# Side-chain swaps in a nanobody against riboflavin kinase

Target, riboflavin kinase from Aspergillus fumigatus: MRPDGPRDPVAGPDSGPEPPYPVRLSGPVIKGFGRGSKELGIPTANIPAEGLEEYPDLQVGVYYGVVALDPAKFQYQEGQGSTSTSSTGGAEAAVLPAVLSIGYNPFYKNKTKSIEIHIMPPLSSPSPTADGAGEVKFHKLPDFYGTQLKLLILGYIRPEYDYVSLEALIEDIRVDCEVARKSLQRPAYACYIDGDEKECSDVVREQRRWLVTF

Starting nanobody (VHH): QVQLVESGGGLVQAGGSLRLSCAASGSGFLIVSMGWYRQAPGKERELVAAISTLGRTTYADSVKGRFTISRDNAKNTVYLQMNSLKPEDTAVYYCNFDVVSRRPLILKDVDYWGKGTPVTVSS

Modelled complex:
Amino acid sequence: MRPDGPRDPVAGPDSGPEPPYPVRLSGPVIKGFGRGSKELGIPTANIPAEGLEEYPDLQVGVYYGVVALDPAKFQYQEGQGSTSTSSTGGAEAAVLPAVLSIGYNPFYKNKTKSIEIHIMPPLSSPSPTADGAGEVKFHKLPDFYGTQLKLLILGYIRPEYDYVSLEALIEDIRVDCEVARKSLQRPAYACYIDGDEKECSDVVREQRRWLVTF
Amino acid sequence: QVQLVESGGGLVQAGGSLRLSCAASGSGFLIVSMGWYRQAPGKERELVAAISTLGRTTYADSVKGRFTISRDNAKNTVYLQMNSLKPEDTAVYYCNFDVVSRRPLILKDVDYWGKGTPVTVSS
């Protein structure tokens, strides 16, 4: 049953991720179960779920974190998540905020968990899912199937709910995106996504280095 | 599971009208969009009209101005009002519902198809 009342604006402790977070997952982007362009689809990336075997205690639900796509195989468009143009001879992978679900696919016969990732625009960009933005719109990226993706899961947002309408589901996904963005803007989390590391611990810098190294 | 039942087809003279309806039965799903496709003998199935749960409509060029899609969300029913029918509208008409689970993995959708209702427009 979906709880009544307003949703919490952030998830997880202000002091930063706590075990089991950060959770490292990676793999090639494969076709997910997205809705396609003609409907109210929310673009997602799917990655192989075998890495979840190391984390048997991760619940079914909605999570937030940060992602990087292999810059050798993915061409970031102008204004889409480019946070670094630092290296001579090649672009460093951009780190983008993400909302993801971990759950069971009701259309598979076997009970295998799936990972579905919605990649959001940089935190410095206006949020397409902000309150009062009019019609809800979700961030879109060029096709990146086959691209290697690295993911750090930093926190848990909510469990699955049973929805009475599509409108209610879309609104909760909009709120999930806002919770993820606000959660990642807190100082202890911002270090995972921002390349300026003045206040960041060595542990966070090591996690960020893993994220962007392909 | 979702089952779709079309009705309202039949034989009509050119210039006439028909109203198709399609009702979904079953539970555990949320409807994303509803639509009508048609297939004439020897041809591929083609989109005729679609309507999203939020009310956005799309029409094939060949039916614009003559056909109107509408829905009744309380009854999980989609309608196709077909006016000014032409012999080239003769086909089997299929309804299609695009749905998601009420307990989602984000963005998993499934298409369901009706068995079809024949429409014949005589000259």
């Amino acid at each position: 049953m979906r709880p009544d009342g307003p949703r919490d604006p952030v998830a997880g402790p202000d002091s930063g991720p706590e075990p089991p977070y950060p959770v490292r997952l990676s793999g090639p982007v494969i076709k997910g179960f997205g809705r396609g362009s003609k409907e109210l689809g929310i673009p997602t990336a799917n990655i192989p779920a075998e890495g979840l075997e190391e984390y048997p205690d991760l619940q079914v639900g909605v999570y937030y974190g940060v992602v990087a796509l292999d810059p050798a195989k993915f061409q970031y468009q102008e204004g889409q998540g480019s946070t670094s143009t630092s290296s001579t001879g090649g672009a460093e992978a951009a780190v983008l905020p993400a909302v993801l679900s971990i759950g069971y696919n009701p259309f598979y016969k076997n009970k295998t968990k799936s990972i579905e990732i919605h990649i959001m625009p940089p935190l410095s960009s206006p949020s397409p899912t902000a309150d009062g933005a009019g019609e809800v719109k979700f961030h879109k990226l060029p096709d990146f199937y086959g691209t290697q993706l690295k993911l750090l899961i930093l926190g848990y947002i909510r469990p699955e709910y049973d929805y009475v309408s599509l409108e209610a589901l879309i609104e909760d996904i909009r709120v999930d995106c806002e919770v993820a963005r606000k959660s990642l803007q807190r100082p202890a989390y911002a270090c995972y996504i921002d390349g300026d590391e003045k206040e960041c611990s060595d542990v966070v810098r090591e996690q960020r280095r893993w994220l962007v190294t392909f | 599971q979702v089952q779709l039942v079309e009705s309202g087809g039949g034989l009509v003279q050119a210039g006439g009208s028909l109203r198709l309806s399609c009702a979904a039965s079953g539970s555990g799903f949320l409807i994303v969009s509803m639509g009508w496709y048609r297939q004439a003998p020897g041809k591929e199935r083609e989109l005729v009209a679609a309507i999203s749960t939020l009310g956005r409509t799309t029409y094939a060029d060949s039916v614009k101005g003559r056909f109107t899609i509408s829905r009744d969300n309380a009854k999980n029913t989609v309608y196709l009002q077909m006016n000014s029918l032409k012999p080239e509208d003769t086909a089997v008409y299929y309804c299609n519902f695009d749905v998601v689970s009420r307990r989602p993995l984000i963005l998993k959708d499934v298409d369901y198809w009706g068995k079809g209702t024949p429409v014949t427009v005589s000259s």

The target site combines strand residues such as Val62, Ser101 and Glu116, helical residues such as Arg35, Leu40 and Leu169, and loop residues such as Phe107 and Glu160 to Ser165. Both chains are numbered sequentially, without an antibody numbering scheme.

Nothing here was measured: all structures and effects on binding are a model's predictions. Each variant is compared with the parent, the best design up to that point. Swaps always alter the binder, which starts without a reliable pose on the target.

## Leu54→Thr/Ser101→Asn

Neither Leu54 in CDR2 nor the binder's Ser101 in CDR3 has known contacts. What do a small hydroxyl side chain and an amide do there?

Result: The variant scores below the parent and still lacks a dependable pose, so contacts offer no explanation.

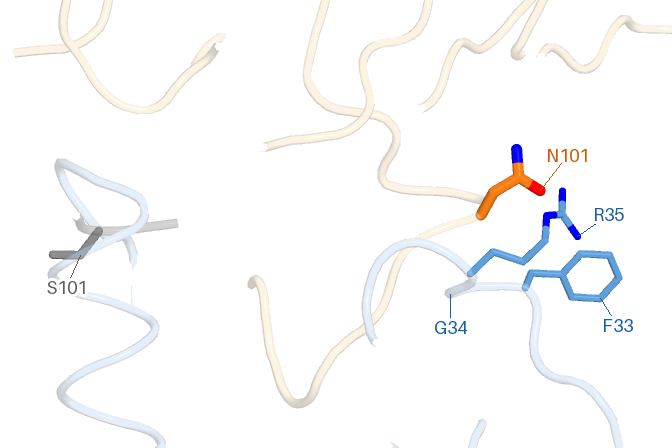
Ser101→Asn near target Phe33, Gly34 and Arg35, with the old binder overlaid on the new pose; close-ups show old side chains gray, new ones orange and target residues blue. Each close-up shows one of several predicted models, with close polar atoms joined by dashes; the text counts only contacts that most of the models share.

## Ile31→Leu/Lys108→Arg

Ile31 in CDR1 and Lys108 in CDR3 have no established partners. How do two conservative swaps fare?

Result: They are predicted to be damaging. Hydrophobicity and charge are preserved, but the binder's placement stays uncertain.

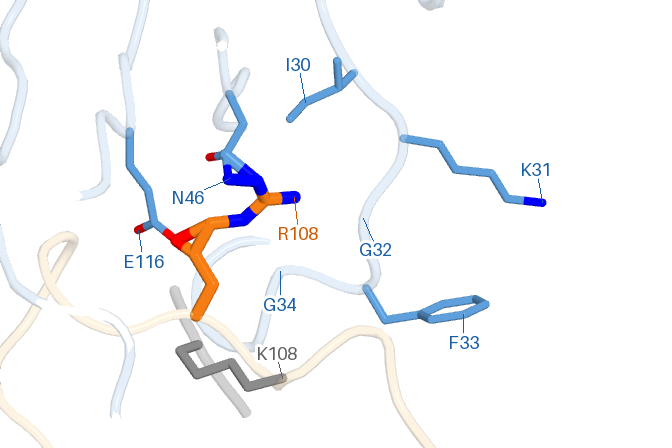
Lys108→Arg with target Phe33, Asn46 and Glu116.

## Phe29→Leu/Leu107→Glu

Contacts are also unknown for Phe29 in CDR1 and Leu107 in CDR3. What follows from removing a ring and adding an acid?

Result: The pair is expected to reduce affinity. No convincing complex emerges to show why.

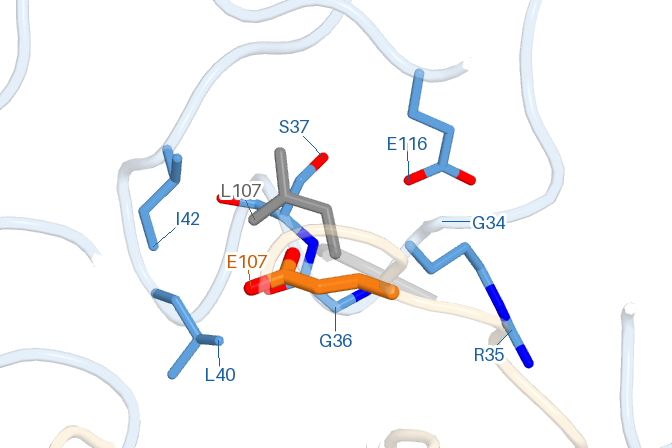
Leu107→Glu with target Arg35, Leu40 and Ile42.

## Leu30→Tyr/Asp109→Glu

Leu30 in CDR1 becomes aromatic and Asp109 in CDR3 gains a carbon, neither having defined contacts beforehand. How does the extra bulk compare?

Result: This variant scores below the parent, with its pose unresolved.

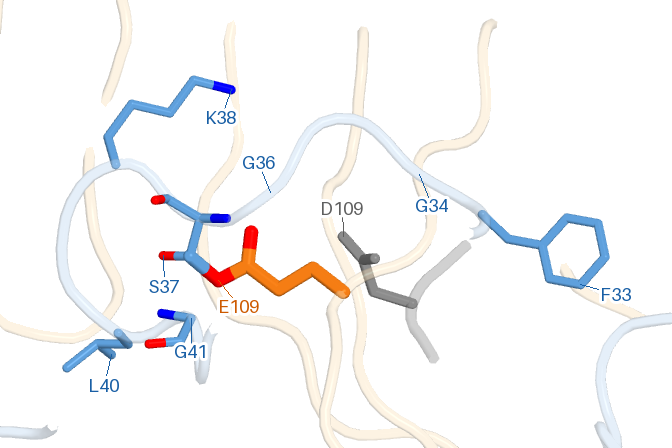
Asp109→Glu with target Phe33, Ser37 and Lys38.

## Asp98→Ile/Leu105→Ile

Asp98 and Leu105, both in CDR3, have no assignable partners. What happens with a β-branched hydrophobic residue at each?

Result: The swaps are predicted to be damaging, and there is again no trustworthy interface to interpret.

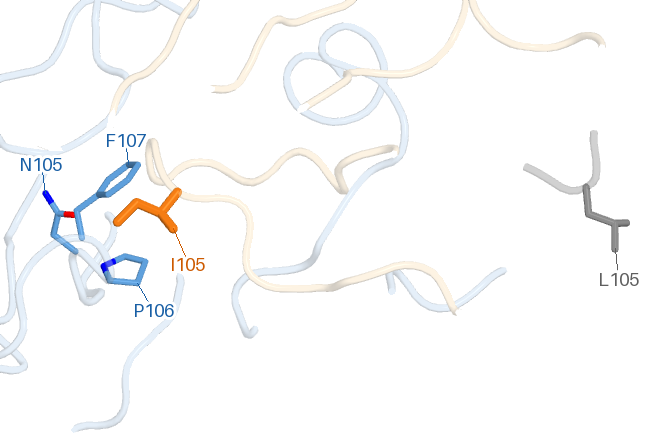
Leu105→Ile near target Asn105, Pro106 and Phe107, with the old binder overlaid on the new pose.

## Arg103→Tyr/Lys108→Trp

The contacts of these two basic CDR3 residues are undetermined. What is the effect of trading both charges for rings?

Result: Affinity is expected to fall. The added aromatic surface yields no settled pose.

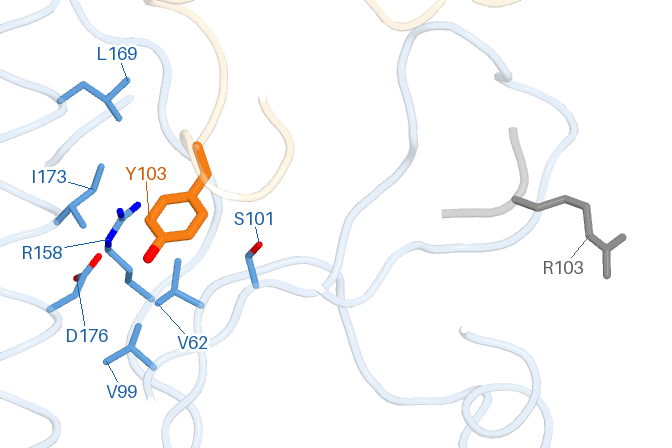
Arg103→Tyr near target Val62, Arg158 and Leu169, with the old binder overlaid on the new pose.

## Phe29→Tyr/Arg103→Gly

Phe29 gains a hydroxyl and Arg103 loses its side chain, with no known contacts for either. How does this combination score?

Result: It scores below the parent and remains unplaced, so the starting sequence continues.

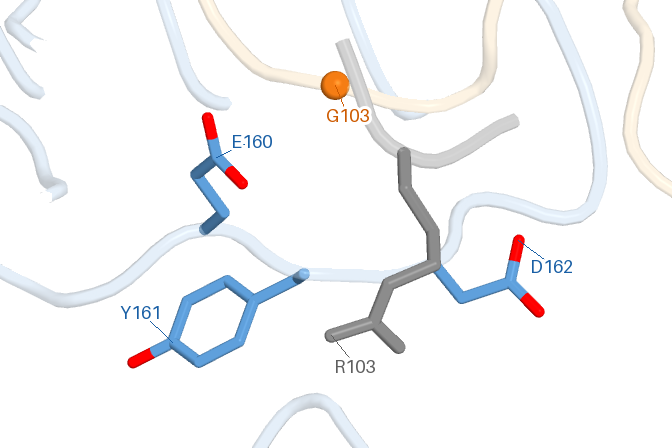
Arg103→Gly with target Glu160, Tyr161 and Asp162.

## Pro104→Ala/Asp109→Ser

Pro104 and Asp109 lie in CDR3, without identified partners. What comes of removing a backbone constraint and a negative charge?

Result: The pair is predicted to be highly advantageous and becomes the parent, now with a credible pose. Ala104 rests against target Leu169. Ser109 hydrogen-bonds to the backbone of target Arg35, including through its own backbone, and touches Ser37.

Losing proline may let CDR3 take a shape that fits, while a small neutral hydroxyl may suit the target backbone better than a carboxylate. Neither swap is tested alone, so the credit is shared.

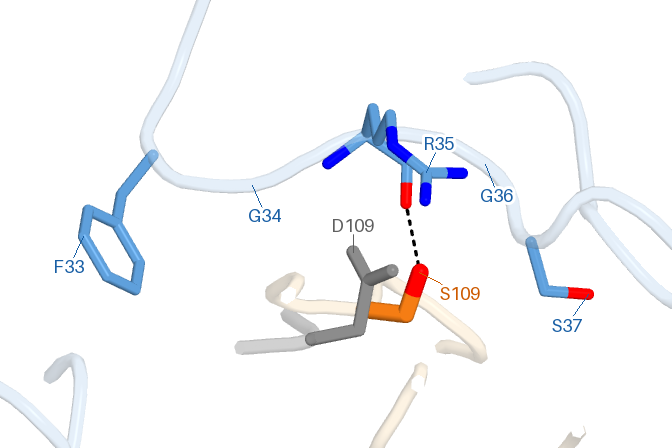
Asp109→Ser with target Arg35, Gly36 and Ser37.

## Leu30→Val/Tyr112→Gln

Leu30 lies against target Ser165, Leu166 and Leu169, while Tyr112 in CDR3 grazes target Phe107. What do a shorter aliphatic chain and an amide do?

Result: The variant scores far below the parent and loses its defined pose. Valine may fall short of the target's leucines, and glutamine offers Phe107 no ring; either could contribute.

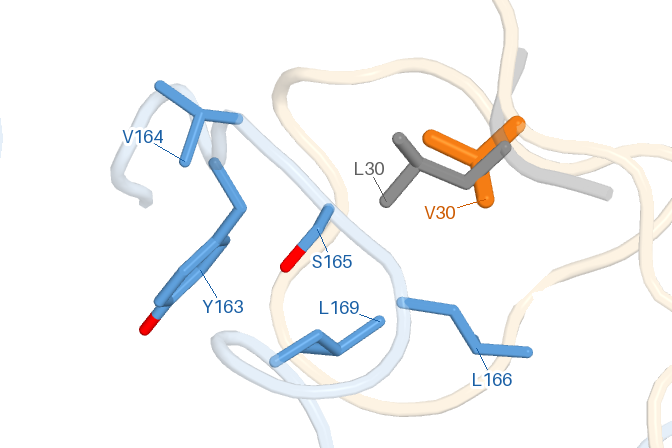
Leu30→Val with target Ser165, Leu166 and Leu169.

## Arg56→Leu/Val99→Pro

Arg56 in CDR2 only brushes target Glu39 and Glu135, and Val99 in CDR3 sits against target Phe107. How do leucine and proline compare?

Result: A large drop in affinity is expected, and the pose becomes unreliable. Proline may distort the base of CDR3, though losing a positive charge near two acids could also matter.

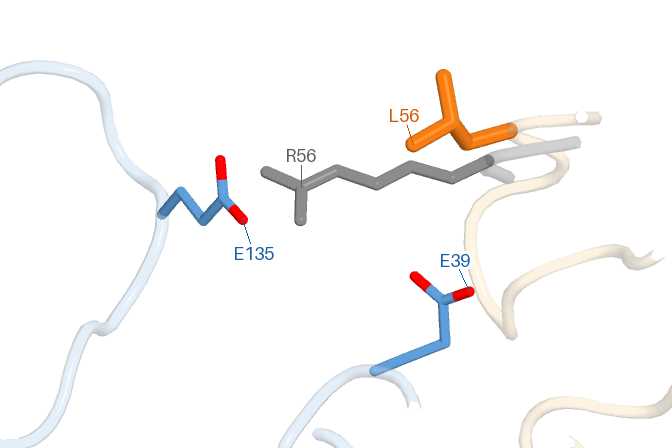
Arg56→Leu, overlaid on the parent's pose, with target Glu39 and Glu135.

## Leu105→Asp/Ile106→Phe

In CDR3, Leu105 contacts target Gly61, Val62, Ser101 and Glu160, while Ile106 reaches only Thr44. What happens with an acid and an aromatic ring side by side?

Result: This variant scores above the parent and replaces it. Phe106 spreads across target Thr44, Val99, Leu100, Ser101, Glu116 and His118. Asp105 still touches Val62 and Glu160 and hydrogen-bonds to target Ser101, while its backbone bonds to Arg158.

Elsewhere, the binder's Arg103 gains a salt bridge to Asp162 as Arg102 loses one, Ala104 forms a backbone hydrogen bond with Tyr161, and Lys108 bonds to target Ser101. The binder's Leu30 leaves Leu169, and Asp98 loses its salt bridge to Arg35. Fuller coverage of the strands and new hydrogen bonds probably outweigh these losses and Asp105's nearness to the like-charged Glu160.

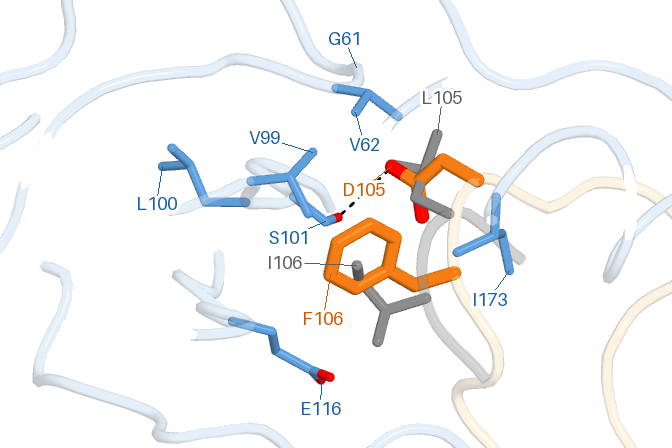
Leu105→Asp/Ile106→Phe with target Val62, Val99, Ser101 and Glu116.

## Asp98→His/Tyr112→Pro

Asp98 now scarcely meets target Gly36, and Tyr112 leans on target Phe107. What follows when they become histidine and proline?

Result: The swaps are predicted to be severely damaging, leaving no firm pose. Both variants that remove Tyr112 fare badly, suggesting that its ring matters, although each carries a second swap.

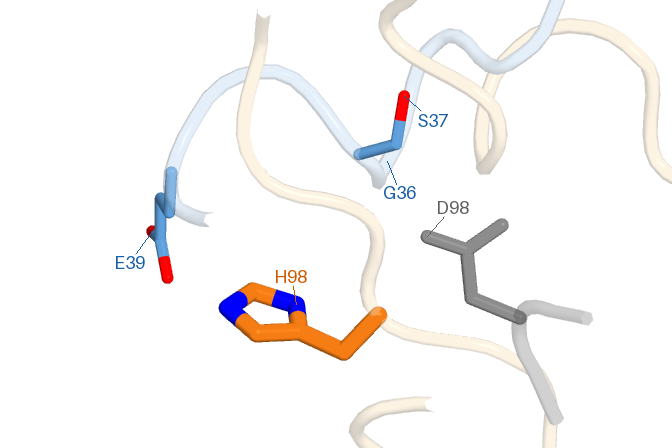
Asp98→His, overlaid on the parent's pose, with target Gly36, Ser37 and Glu39.

## Asp98→Leu/Leu107→Ile

Asp98 has only its glancing contact with Gly36, while Leu107 nestles against target Ile42, Leu169 and Ile173. What do an uncharged chain and a shifted branch point do?

Result: They are expected to enhance affinity, and both are carried forward. Leu98 lies along target Arg35, Gly36 and Glu39. Ile107 keeps Leu169 and Ile173, exchanging Ile42 for Gly36, Ser37 and Leu40. The binder's Lys108 also picks up target Pro106.

The pair probably fits the helical surface more closely and removes an acid near Glu39. Hydrophobicity at 98 is no guarantee: isoleucine there, with another swap in the starting design, scores below its parent.

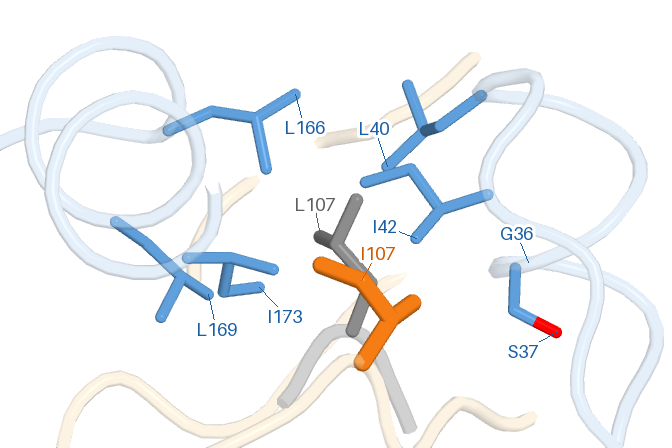
Leu107→Ile with target Leu40, Ile42, Leu169 and Ile173.

## Leu54→Phe/Val110→Ala

Leu54 makes no consistent contact, while Val110 in CDR3 touches target Phe107. How does enlarging one and trimming the other play out?

Result: The variant scores far below the parent and cannot be placed with confidence. Alanine may leave Phe107 poorly covered, but harm from the larger CDR2 residue cannot be excluded.

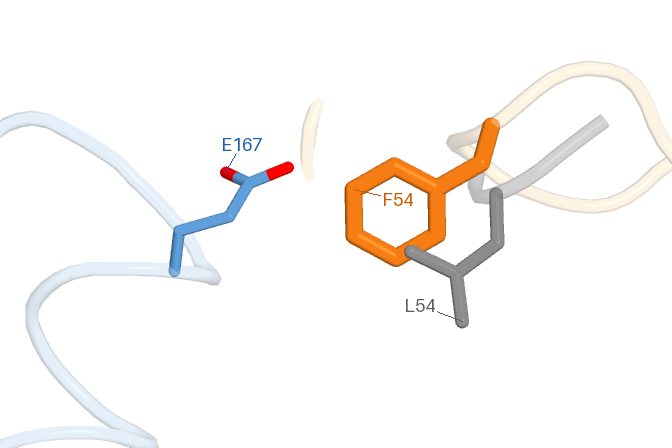
Leu54→Phe, overlaid on the parent's pose, with target Glu167.

## Val32→Ile/Ser101→Pro

Val32 in CDR1 meets target Leu40, and the binder's Ser101 lies against target Pro106 and Phe107. What do an extra carbon and a rigid ring change?

Result: The pair is predicted to be tolerated, scoring about level with the parent, which stays. Ile32 adds target Gly36 and Leu166, and Pro101 keeps both of serine's partners. The binder's Val100 gains Leu169, and Lys108 gains Phe33. These extra contacts bring no clear benefit, and the hydroxyl at 101 appears dispensable.

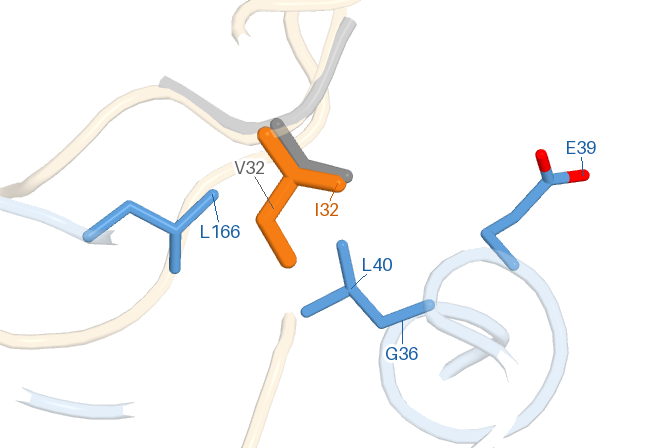
Val32→Ile with target Gly36, Leu40 and Leu166.

## Arg56→Lys/Asp105→Thr

Arg56 now has no lasting partner. Asp105 touches target Val62 and Glu160 and hydrogen-bonds to Ser101 and Arg158. How do another base and a neutral hydroxyl compare?

Result: Expected affinity is essentially unchanged, and the parent is kept. Lys56 also lacks a steady contact. Thr105 retains both hydrogen bonds, adds Gly61 and removes the like-charge pairing with Glu160.

The salt bridge to target Asp162 shifts from Arg103 to Arg102. Ala104 gains Tyr163, Phe106 trades His118 for Ile173, and Lys108 loses its bond to target Ser101. Gains and losses may cancel, and position 105 seems not to need a charge.

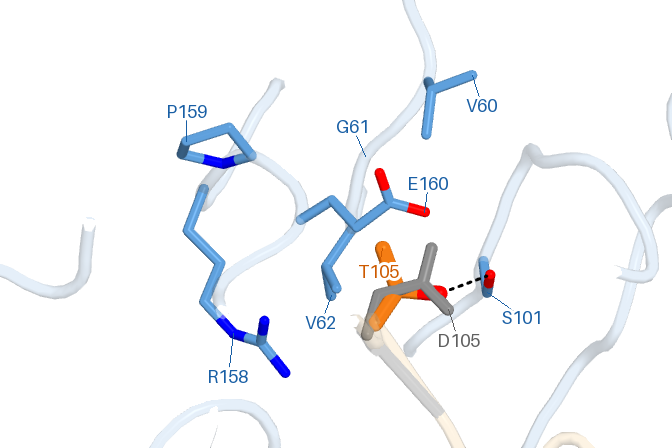
Asp105→Thr with target Val62, Ser101, Arg158 and Glu160.

## Leu30→Ser/Ile107→Thr

Leu30 touches target Ser165, and Ile107 sits among Gly36, Ser37, Leu40, Leu169 and Ile173. What happens when both become small and polar?

Result: The swaps are expected to reduce affinity sharply, and the pose dissolves into uncertainty. A hydroxyl probably suits the greasy surroundings of 107 poorly, though every variant replacing Leu30 also scores below its parent.

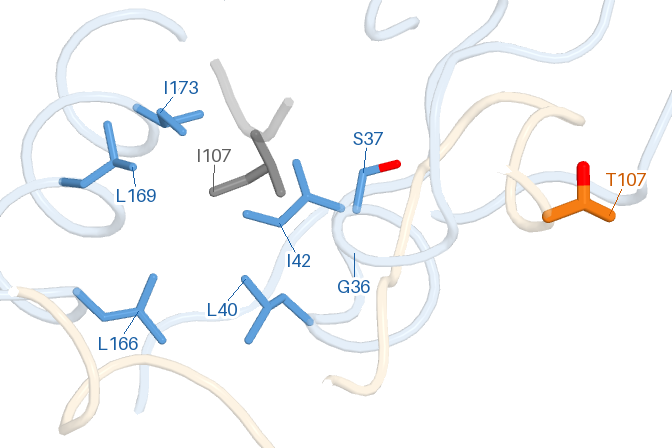
Ile107→Thr, overlaid on the parent's pose, with target Leu40, Leu169 and Ile173.

## Ala104→Gly/Phe106→Leu

Ala104 touches target Leu169 and shares a backbone hydrogen bond with Tyr161. Phe106 covers Thr44, Val62, Val99 to Ser101, Glu116 and His118. What does shrinking both do?

Result: This variant scores far below the parent, with no dependable pose. Glycine may loosen the loop and uncover Leu169, while leucine may underfill the space the ring occupies.

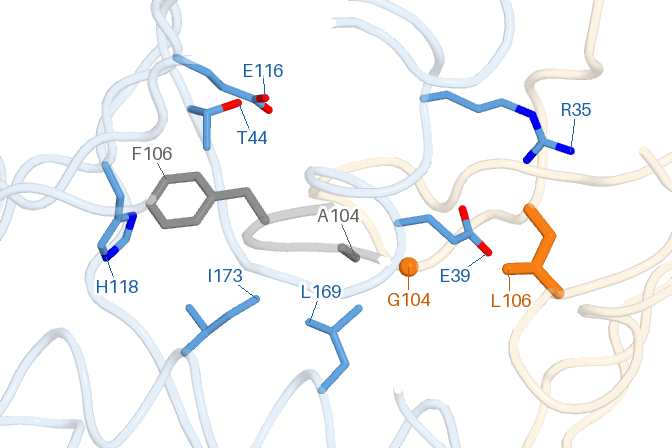
Ala104→Gly/Phe106→Leu, overlaid on the parent's pose, with target Thr44, Glu116, His118 and Leu169.

## The resulting design

The best design carries Asp98→Leu/Pro104→Ala/Leu105→Asp/Ile106→Phe/Leu107→Ile/Asp109→Ser, all in CDR3. It scores far above the start and has a confidently predicted interface.

Final sequence: QVQLVESGGGLVQAGGSLRLSCAASGSGFLIVSMGWYRQAPGKERELVAAISTLGRTTYADSVKGRFTISRDNAKNTVYLQMNSLKPEDTAVYYCNFLVVSRRADFIKSVDYWGKGTPVTVSS

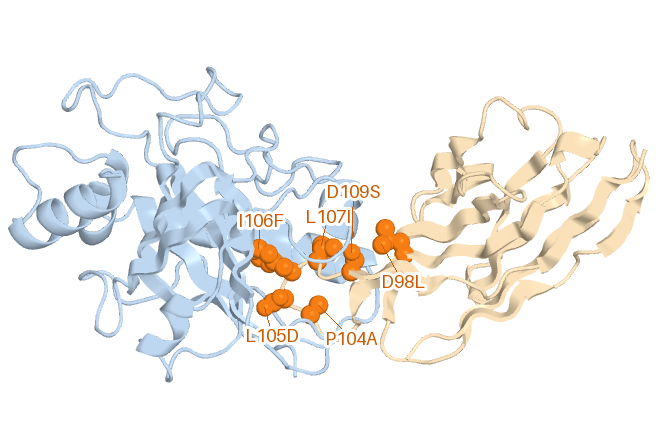
The whole final complex, with the target pale blue, the binder pale orange and side chains that differ from the start as orange spheres.

## What this target wants from a binder

The predictions favor an interface carried by CDR3, with an aromatic ring at 106 against the target's strands and a branched hydrophobic residue at 107 between Leu40, Leu169 and Ile173. Around these, they favor alanine at 104, a small hydrogen-bonding residue such as aspartate or threonine at 105, leucine at 98, and serine at 109 against the backbone of target Arg35 and Gly36.

The binder's Val99, Val110 and Tyr112 supply nonpolar cover for target Phe107. Its charged residues meet complementary target partners: Arg103 with Glu160 and Asp162, Lys108 with Glu116, and Asp111 with Arg35.

With the caveat that every swap comes paired, the predictions disfavor shrinking Leu30, Phe106 or Val110, making 107 polar, removing the ring at 112, and placing proline at 99 or either proline or glycine at 104.